# Binding an extended strand and a helical face on a tetratricopeptide repeat protein

This site on a tetratricopeptide repeat protein from Deinococcus posed a double chemical problem. Its extended N-terminal segment offered backbone groups in need of hydrogen bonds, with lysines followed by a largely hydrophobic stretch. The neighbouring helices and loops mixed aromatic rings, which favor burial, with charged groups that resist it.

Target sequence: MKKILMLTAFALAGLAAAQDTSTTTDTTQTTDTTTQDTAPATDMAAPADMSMPATMSASDNYAKAQEFAVQADVAYPVPFYDRTLWKASVDHAYYAAAMEQGNRDYNAYLAQLYTKTQWWINAYNAWSKLTDLNDTEKQWASLSAAKLAYLALQRGDTETARMYVDKGMAWADSASLQAIMKRLP

Starting minibinder, 93 residues: MAKKLELTDEELIELAEELIVLLKAEIKAKGMTGGGEIVMFEIEDDDGPIPALIAHPVNKTVIEAVENGDKEKMKKILKAIVERHNEDLELYQ

This is the structural model for those sequences.
């Protein structure tokens, strides 16, 4: 019998509040009658503004990344199916962080976007580059480590799985990390 | 050798009903507004926990489905989450 175990929930109120104040509401959706499990979202039309991140300032890139994330989150019933809009958000966030490498806010935002869009290796690497993570950031970072540990465990790479468990535990303990650790030799 | 999570439509709707109950309680307890909150959960099978570690953004669409008890929409959402999990298993093989 299959059953759901509810482990943890995280609130991103700070990120969400910023997005709400800057939202241009585009409520045009693909129809809800479309099954999203195999949608070819990656070939969807480029965002309407046709921005090129390399030609924009770091702060304009950061603002545009937030705009695309709000659009992606609103446009689809399941937020991670439109890779075009999520890719646009991540691309702009990446350039903001690359242009101002000392800007902790841009780097933390990029790490959160990688996590939210389930780009687990990029998320883990981005969190690993940050220091002095607050409690919320530690939970995000630990999530990326837990997912990578689980994926390593499933492919039989117990050495890599243990490395990710150790790193995740150093950020924040979780039921997920404990469950993975129990499966390790 | 990774074990995919294979669910029938009947199993999906039963899990979707359970997820509605659990998410409704969690949304209320945490004061979620649909502004990008994330929920992690596992799916337990007969052989023990399958630590799927499903990160699921809780947007306004999800909150509305939970509040309305919309089992069919929650089934579609859960199916997409399970399929993403199975894709990750293949990508990281």
């Amino acid at each position: 019998m299959k059953k759901i175990l509810m482990l943890t929930a995280f609130a991103l109120a700070g990120l969400a509040a910023a997005q709400d104040t800057s939202t241009t509401t585009d409520t045009t959706q693909t129809t809800d009658t479309t099954t999203q499990d195999t949608a070819p979202a990656t070939d969807m039309a480029a965002p309407a503004d046709m921005s090129m991140p390399a030609t924009m300032s770091a702060s304009d890139n950061y603002a545009k990344a937030q705009e695309f994330a709000v659009q992606a989150d609103v446009a689809y019933p399941v937020p991670f199916y439109d890779r075009t809009l999520w890719k646009a958000s991540v691309d702009h966030a990446y350039y903001a962080a690359a242009m101002e490498q000392g800007n902790r806010d841009y780097n933390a935002y990029l790490a959160q976007l990688y996590t939210k869009t389930q780009w687990w290796i990029n998320a883990y690497n981005a969190w690993s580059k940050l220091t002095d993570l607050n409690d919320t950031e530690k939970q995000w970072a630990s999530l990326s480590a837990a997912k990578l540990a689980y994926l390593a465990l499933q492919r039989g790479d117990t050495e890599t799985a243990r490395m990710y468990v150790d790193k995740g535990m150093a950020w924040a303990d979780s039921a997920s990390l404990q469950a993975i650790m129990k499966r390790l030799p | 050798m990774a074990k995919k999570l294979e669910l029938t439509d009947e199993e999906l709707i039963e899990l979707a009903e359970e997820l509605i109950v659990l998410l409704k309680a969690e949304i209320k307890a945490k004061g979620m507004t649909g502004g990008g909150e994330i929920v992690m959960f596992e799916i337990e099978d007969d052989d023990g926990p399958i630590p799927a570690l499903i990160a699921h953004p809780v947007n306004k669409t999800v909150i509305e489905a939970v509040e309305n008890g919309d089992k069919e929409k929650m089934k579609k959402i859960l199916k997409a989450i399970v399929e993403r999990h199975n894709e990750d298993l293949e990508l990281y093989q």

All structures and effects on binding described here were computed, and none was checked by experiment.

## The binder's sheet and flanking helices

The first mutant, Ile43 to Ser with His85 to Val, ranked worse than the start. Binder Ile43 had grazed target Lys3, and His85 had rested against target Tyr150. The mutant could not be placed reliably on the target, so no new contacts could explain the result. The start remained the working design.

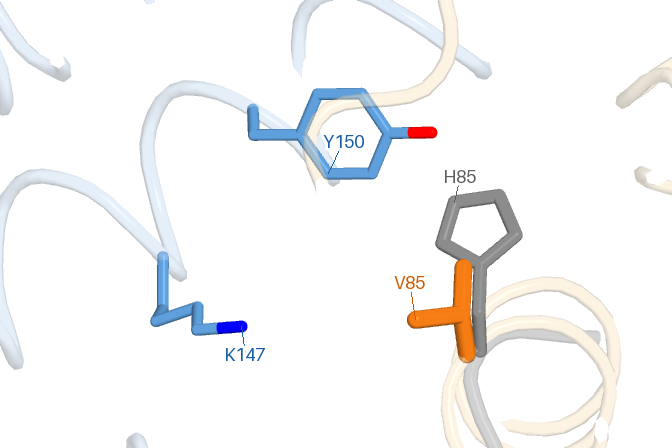
His85 to Val near target Lys147 and Tyr150, with the old side chain gray, the new one orange and target residues blue. The close-ups each come from a single predicted structure, whose polar contacts are dashed; the text counts only contacts that most of the models share.

Leu15 to Arg with Ile81 to Ala raised predicted affinity, and both were carried forward. On the binder's first helix, Arg15 kept leucine's contacts with target Lys3 and Ile4 and also reached Lys2, hydrogen bonding to its backbone. Ala81 gave up a marginal contact with target Phe80, while nearby binder Arg84 gained a hydrogen bond to the backbone of target Gln118. Either region could have supplied the gain.

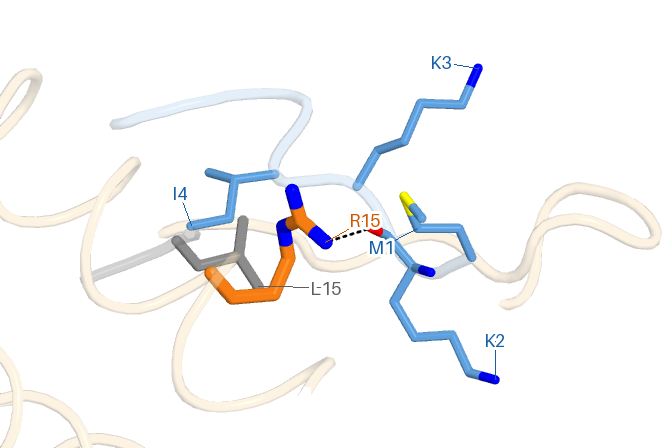
Leu15 to Arg beside target Met1, Lys2, Lys3 and Ile4.

Ile38 to Met with Ala80 to Gly ranked better and became the working design. Like isoleucine, Met38 paired its backbone with target Phe10 and lay against Trp140 and Leu143. Binder position 80 traded a faint contact with target Phe80 for one with Val78. Flexible methionine may have fitted the hydrophobic patch more comfortably, but the contacts changed too little to tell.

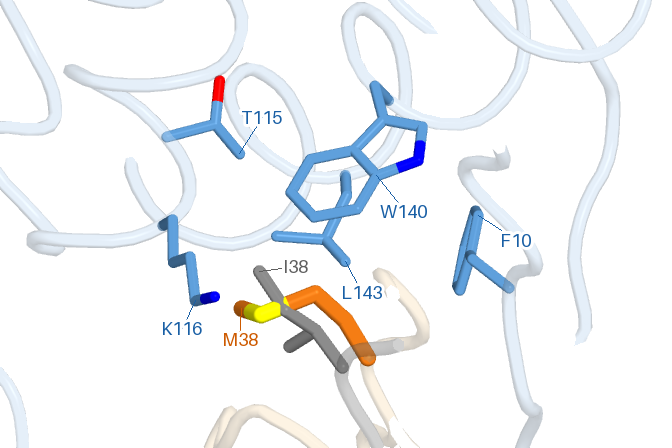
Ile38 to Met among target Phe10, Trp140 and Leu143.

Glu37 to Arg with Leu91 to Trp left the ranking essentially unchanged, and neither was kept. Binder residue 37 shifted its contact from target Ala11 to Phe10. Leu91 had only brushed target Tyr81, and the larger tryptophan found no lasting partner.

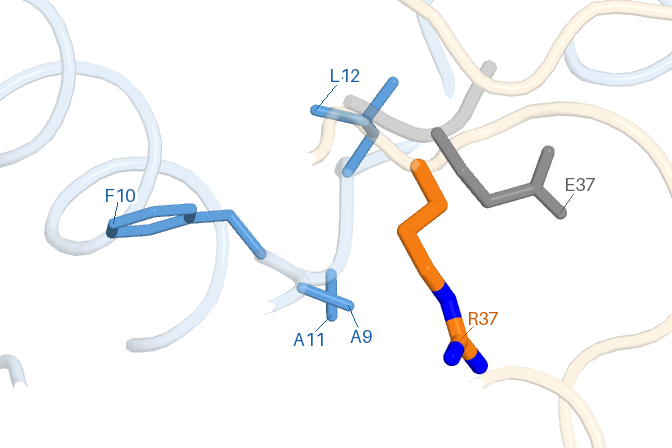
Glu37 to Arg alongside target Ala9, Phe10, Ala11 and Leu12.

## The loops near target Gln154

Predicted affinity fell with Ala2 to Thr and Leu5 to Ile, so both were dropped. Binder Ala2 had sat against target Gln154, whereas threonine only skimmed Gln154 and Arg155. Ile5 lost leucine's slight contact with target Lys2. These beta-branched residues may have suited the binder's N-terminal loop less well.

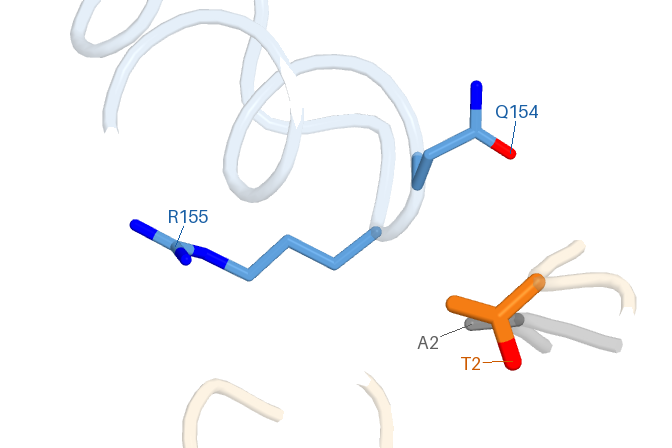
Ala2 to Thr near target Gln154 and Arg155.

Arg15 back to Leu, together with Ile50 to Met, ranked better, and both entered the working design. Leu15 lost the hydrogen bond to the target backbone but still touched Lys2, Lys3 and Ile4, suggesting that the bond was dispensable. Met50 met the same target residues as isoleucine: Tyr150, Leu153, Gln154 and Arg183. Elsewhere, binder Glu87 gained a salt bridge to target Arg83, and binder Leu53 reached target Lys147. The interface may have settled differently, though neither mutation could be credited alone.

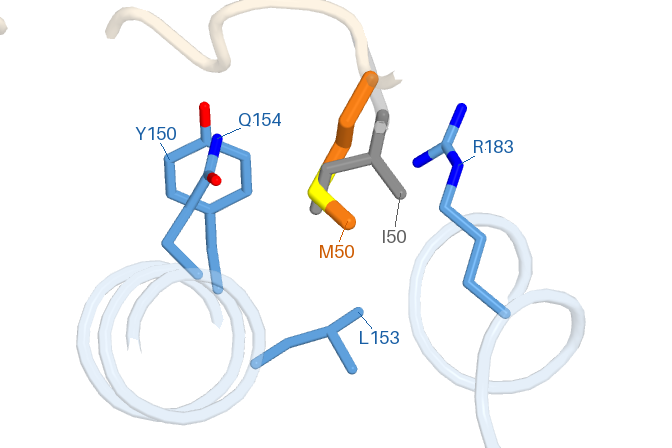
Ile50 to Met against target Tyr150, Leu153, Gln154 and Arg183.

## The strand pairing and the helical face

Glu44 to Trp with Asp88 to Ala lowered predicted affinity and was set aside. Trp44 preserved the backbone hydrogen bond to target Lys3 but lost glutamate's packing against Lys3 and Leu5. Ala88 still touched target Leu151 but could not hydrogen bond to Trp120. Either loss might have mattered.

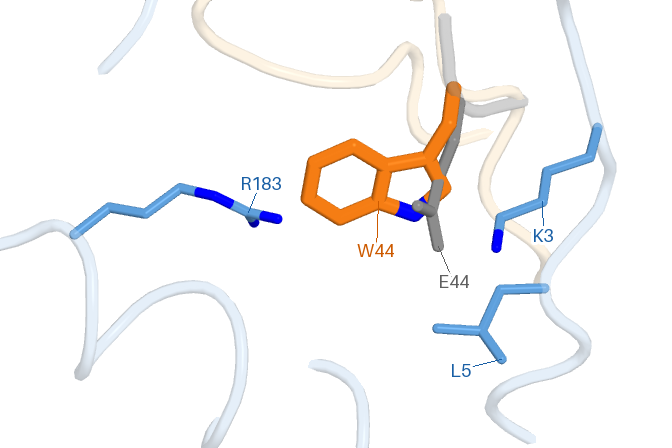
Glu44 to Trp near target Lys3, Leu5 and Arg183.

The mutant combining Glu11 to Gln with Val39 to Ser ranked worse and was not kept. Neutral Gln11 stayed against target Lys2 but forfeited the salt bridge. Val39 had covered target Ala9, while serine made only glancing contact with Thr8 and Ala9. Serine also favors strands less than valine does, which may have added to the cost.

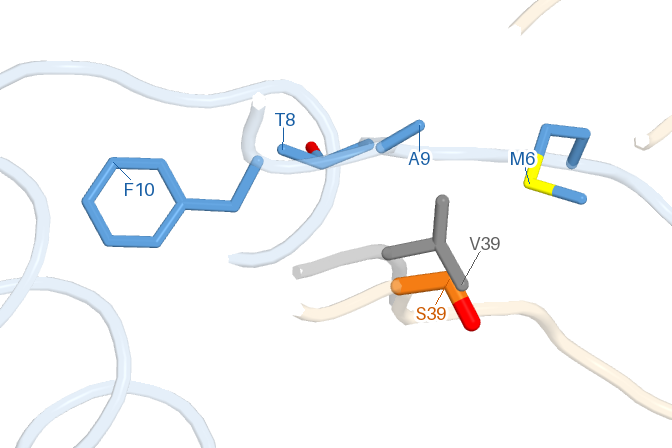
Val39 to Ser opposite target Met6, Thr8, Ala9 and Phe10.

With Gly36 to Tyr and Gly80 to Trp, predicted affinity fell sharply, and the glycines stayed. Both had made only faint contacts, whereas Tyr36 lay against target Lys116 and Trp140, and Trp80 against target Val78. However, binder Glu18 and Val39 lost their packing against the target strand, and the Glu87 salt bridge disappeared. The added bulk probably disturbed the wider fit.

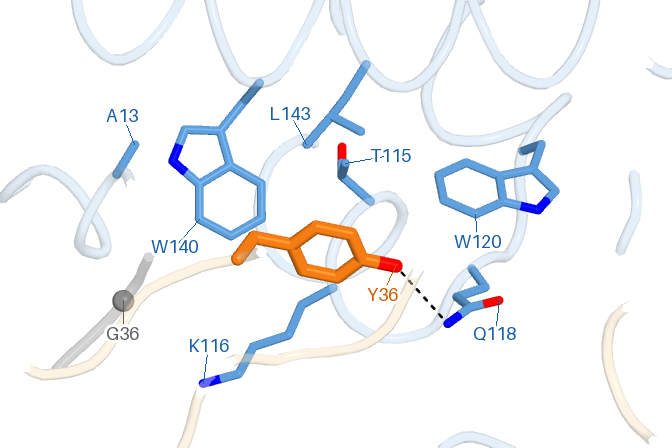
Gly36 to Tyr near target Lys116 and Trp140, with the old binder superposed on the new pose.

Glu37 to Tyr with Met38 back to Ile ranked worse and was discarded. Glu37 had touched target Phe10 and Ala11. Tyr37 took over residue 38's backbone bond to Phe10 and its place against Trp140 and Leu143, also hydrogen bonding to the target backbone at Thr115 and Lys116. Ile38 was left loosely beside target Leu7 and Thr8. This suggested an unfavorable slip in strand register, which isoleucine had not produced in the earlier designs.

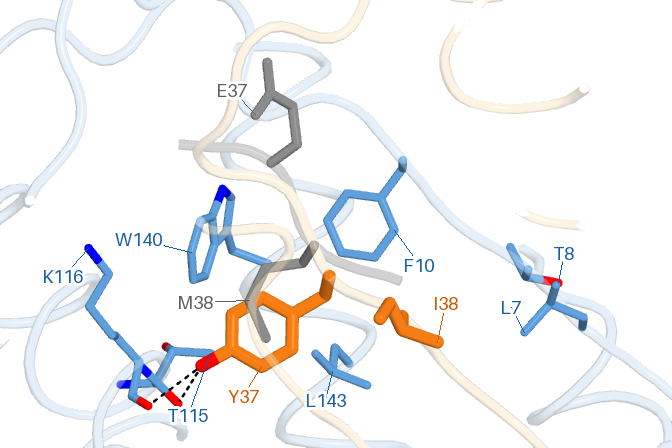
Glu37 to Tyr and Met38 to Ile near target Phe10, Trp140 and Leu143, with the old binder superposed on the new pose.

Leu53 to Phe with Asp88 to Asn made no appreciable difference to predicted affinity, so the working design stood. Phe53 kept the backbone hydrogen bond to target Lys147 and the contact with Tyr150, exchanging packing against Lys147 for Ser176, Ala179 and Ile180. Asn88 retained both the hydrogen bond to target Trp120 and the contact with Leu151. Set beside the alanine mutant, this hinted that hydrogen bonding mattered more than charge at position 88.

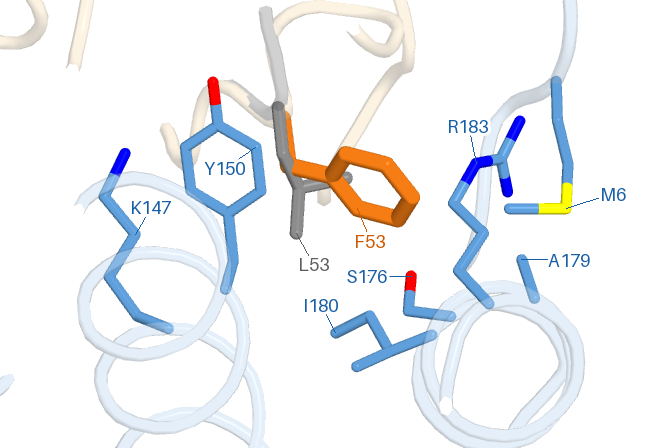
Leu53 to Phe among target Lys147, Tyr150, Ser176, Ala179 and Ile180.

Leu19 to Ile with Asp45 to Tyr ranked worse and went no further. Both residues at binder position 19 contacted target Ile4. Tyr45, however, abandoned aspartate's salt bridge to target Lys2 and scarcely reached Tyr150, making the lost charge pair the likelier cause.

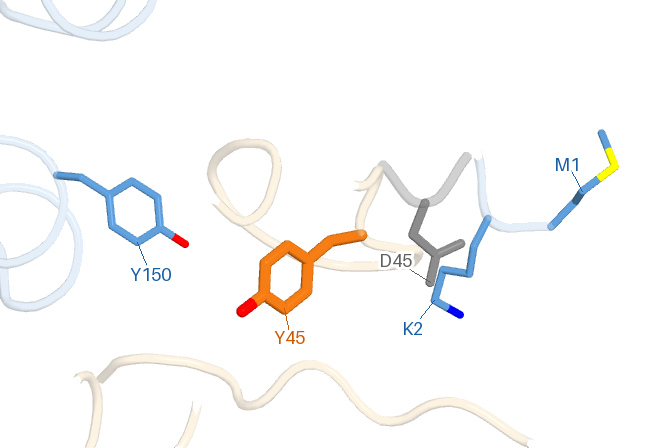
Asp45 to Tyr with target Met1, Lys2 and Tyr150.

## The target loop around Val78

Leu5 to Glu with Gly80 to Leu brought a large fall in predicted affinity, and neither was retained. Glu5 turned a marginal contact with target Lys2 into a salt bridge, and Leu80 pressed against target Val78, which glycine had only approached. Meanwhile, binder Met40 and Leu53 lost their packing against target Lys147, as did binder Pro57 against target Lys116. As with tryptophan, bulk at position 80 may have shifted the binder.

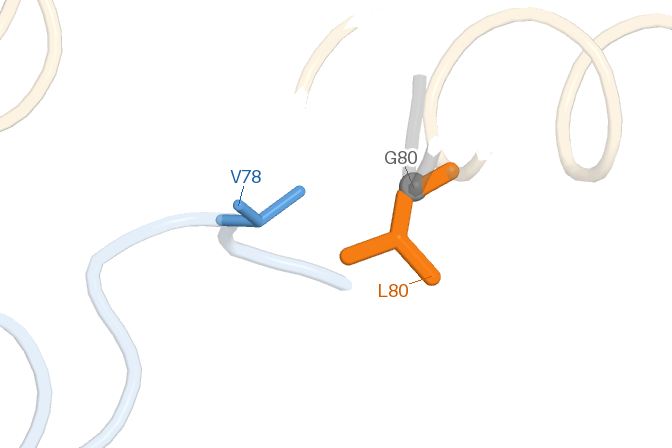
Gly80 to Leu beside target Val78.

Glu26 to Arg with Thr61 to Lys ranked far worse and was rejected. Arg26 kept the contact with target Ala9 and added Leu7. Lys61 stayed against target Pro77 and also reached Val74, hydrogen bonding to its backbone. These local gains did not explain the fall. The Glu87 salt bridge was lost, however, and extra positive charge may have been unwelcome at a site rich in lysine and arginine.

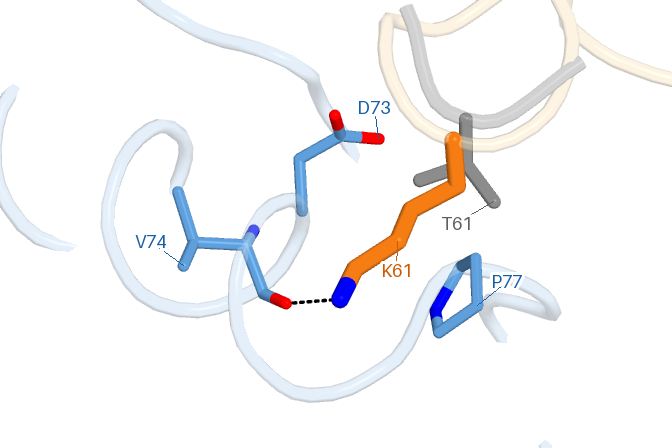
Thr61 to Lys near target Asp73, Val74 and Pro77.

Gly80 to Asp with Arg84 to Gln reduced predicted affinity, leaving the working design unchanged. Gln84 removed the like-charge pairing with target Arg83 and still touched Phe80, but lost Gln118. Asp80 put a carboxylate against hydrophobic target Val78, where glycine had made little contact, probably at a cost in desolvation.

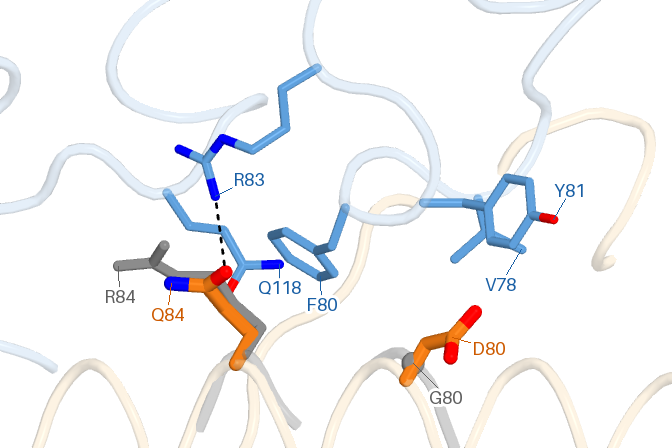
Arg84 to Gln and Gly80 to Asp near target Val78, Phe80, Arg83 and Gln118.

## The whole interface

The best design was the one reached with Arg15 to Leu and Ile50 to Met. It ranked far better than the start, with a confidently modelled interface, and its net mutations were Ile38 to Met, Ile50 to Met, Ala80 to Gly and Ile81 to Ala.

Final sequence: MAKKLELTDEELIELAEELIVLLKAEIKAKGMTGGGEMVMFEIEDDDGPMPALIAHPVNKTVIEAVENGDKEKMKKILKGAVERHNEDLELYQ

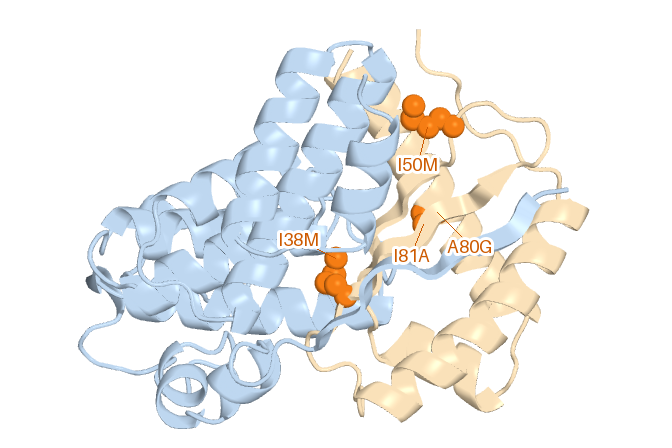
The final complex, with the target pale blue, the binder pale orange and side chains that differ from the start as orange spheres.

Because mutations came in pairs, the preferences at single positions remained inferences. The predictions favored a binder strand, from residue 38 to 44, paired with the target's N-terminal backbone. Along it, Met38 lay against target Phe10, Trp140 and Leu143, and hydrophobic Val39 against target Ala9. Binder Leu15 and Leu19 covered target Ile4, while acidic residues at binder positions 11 and 45 engaged target Lys2.

On the helical face, the favored design placed hydrophobic binder residues 50 and 53 around target Tyr150, a hydrogen bond acceptor at 88 beside target Trp120, and Tyr92 against target Trp120, Leu148 and Leu151. Binder positions 80 and 81 were small. The predictions disfavored bulk or charge at 80, removal of the acids facing target Lys2, paired positive substitutions at 26 and 61, and large side chains that gained local contacts at the expense of the strand pairing.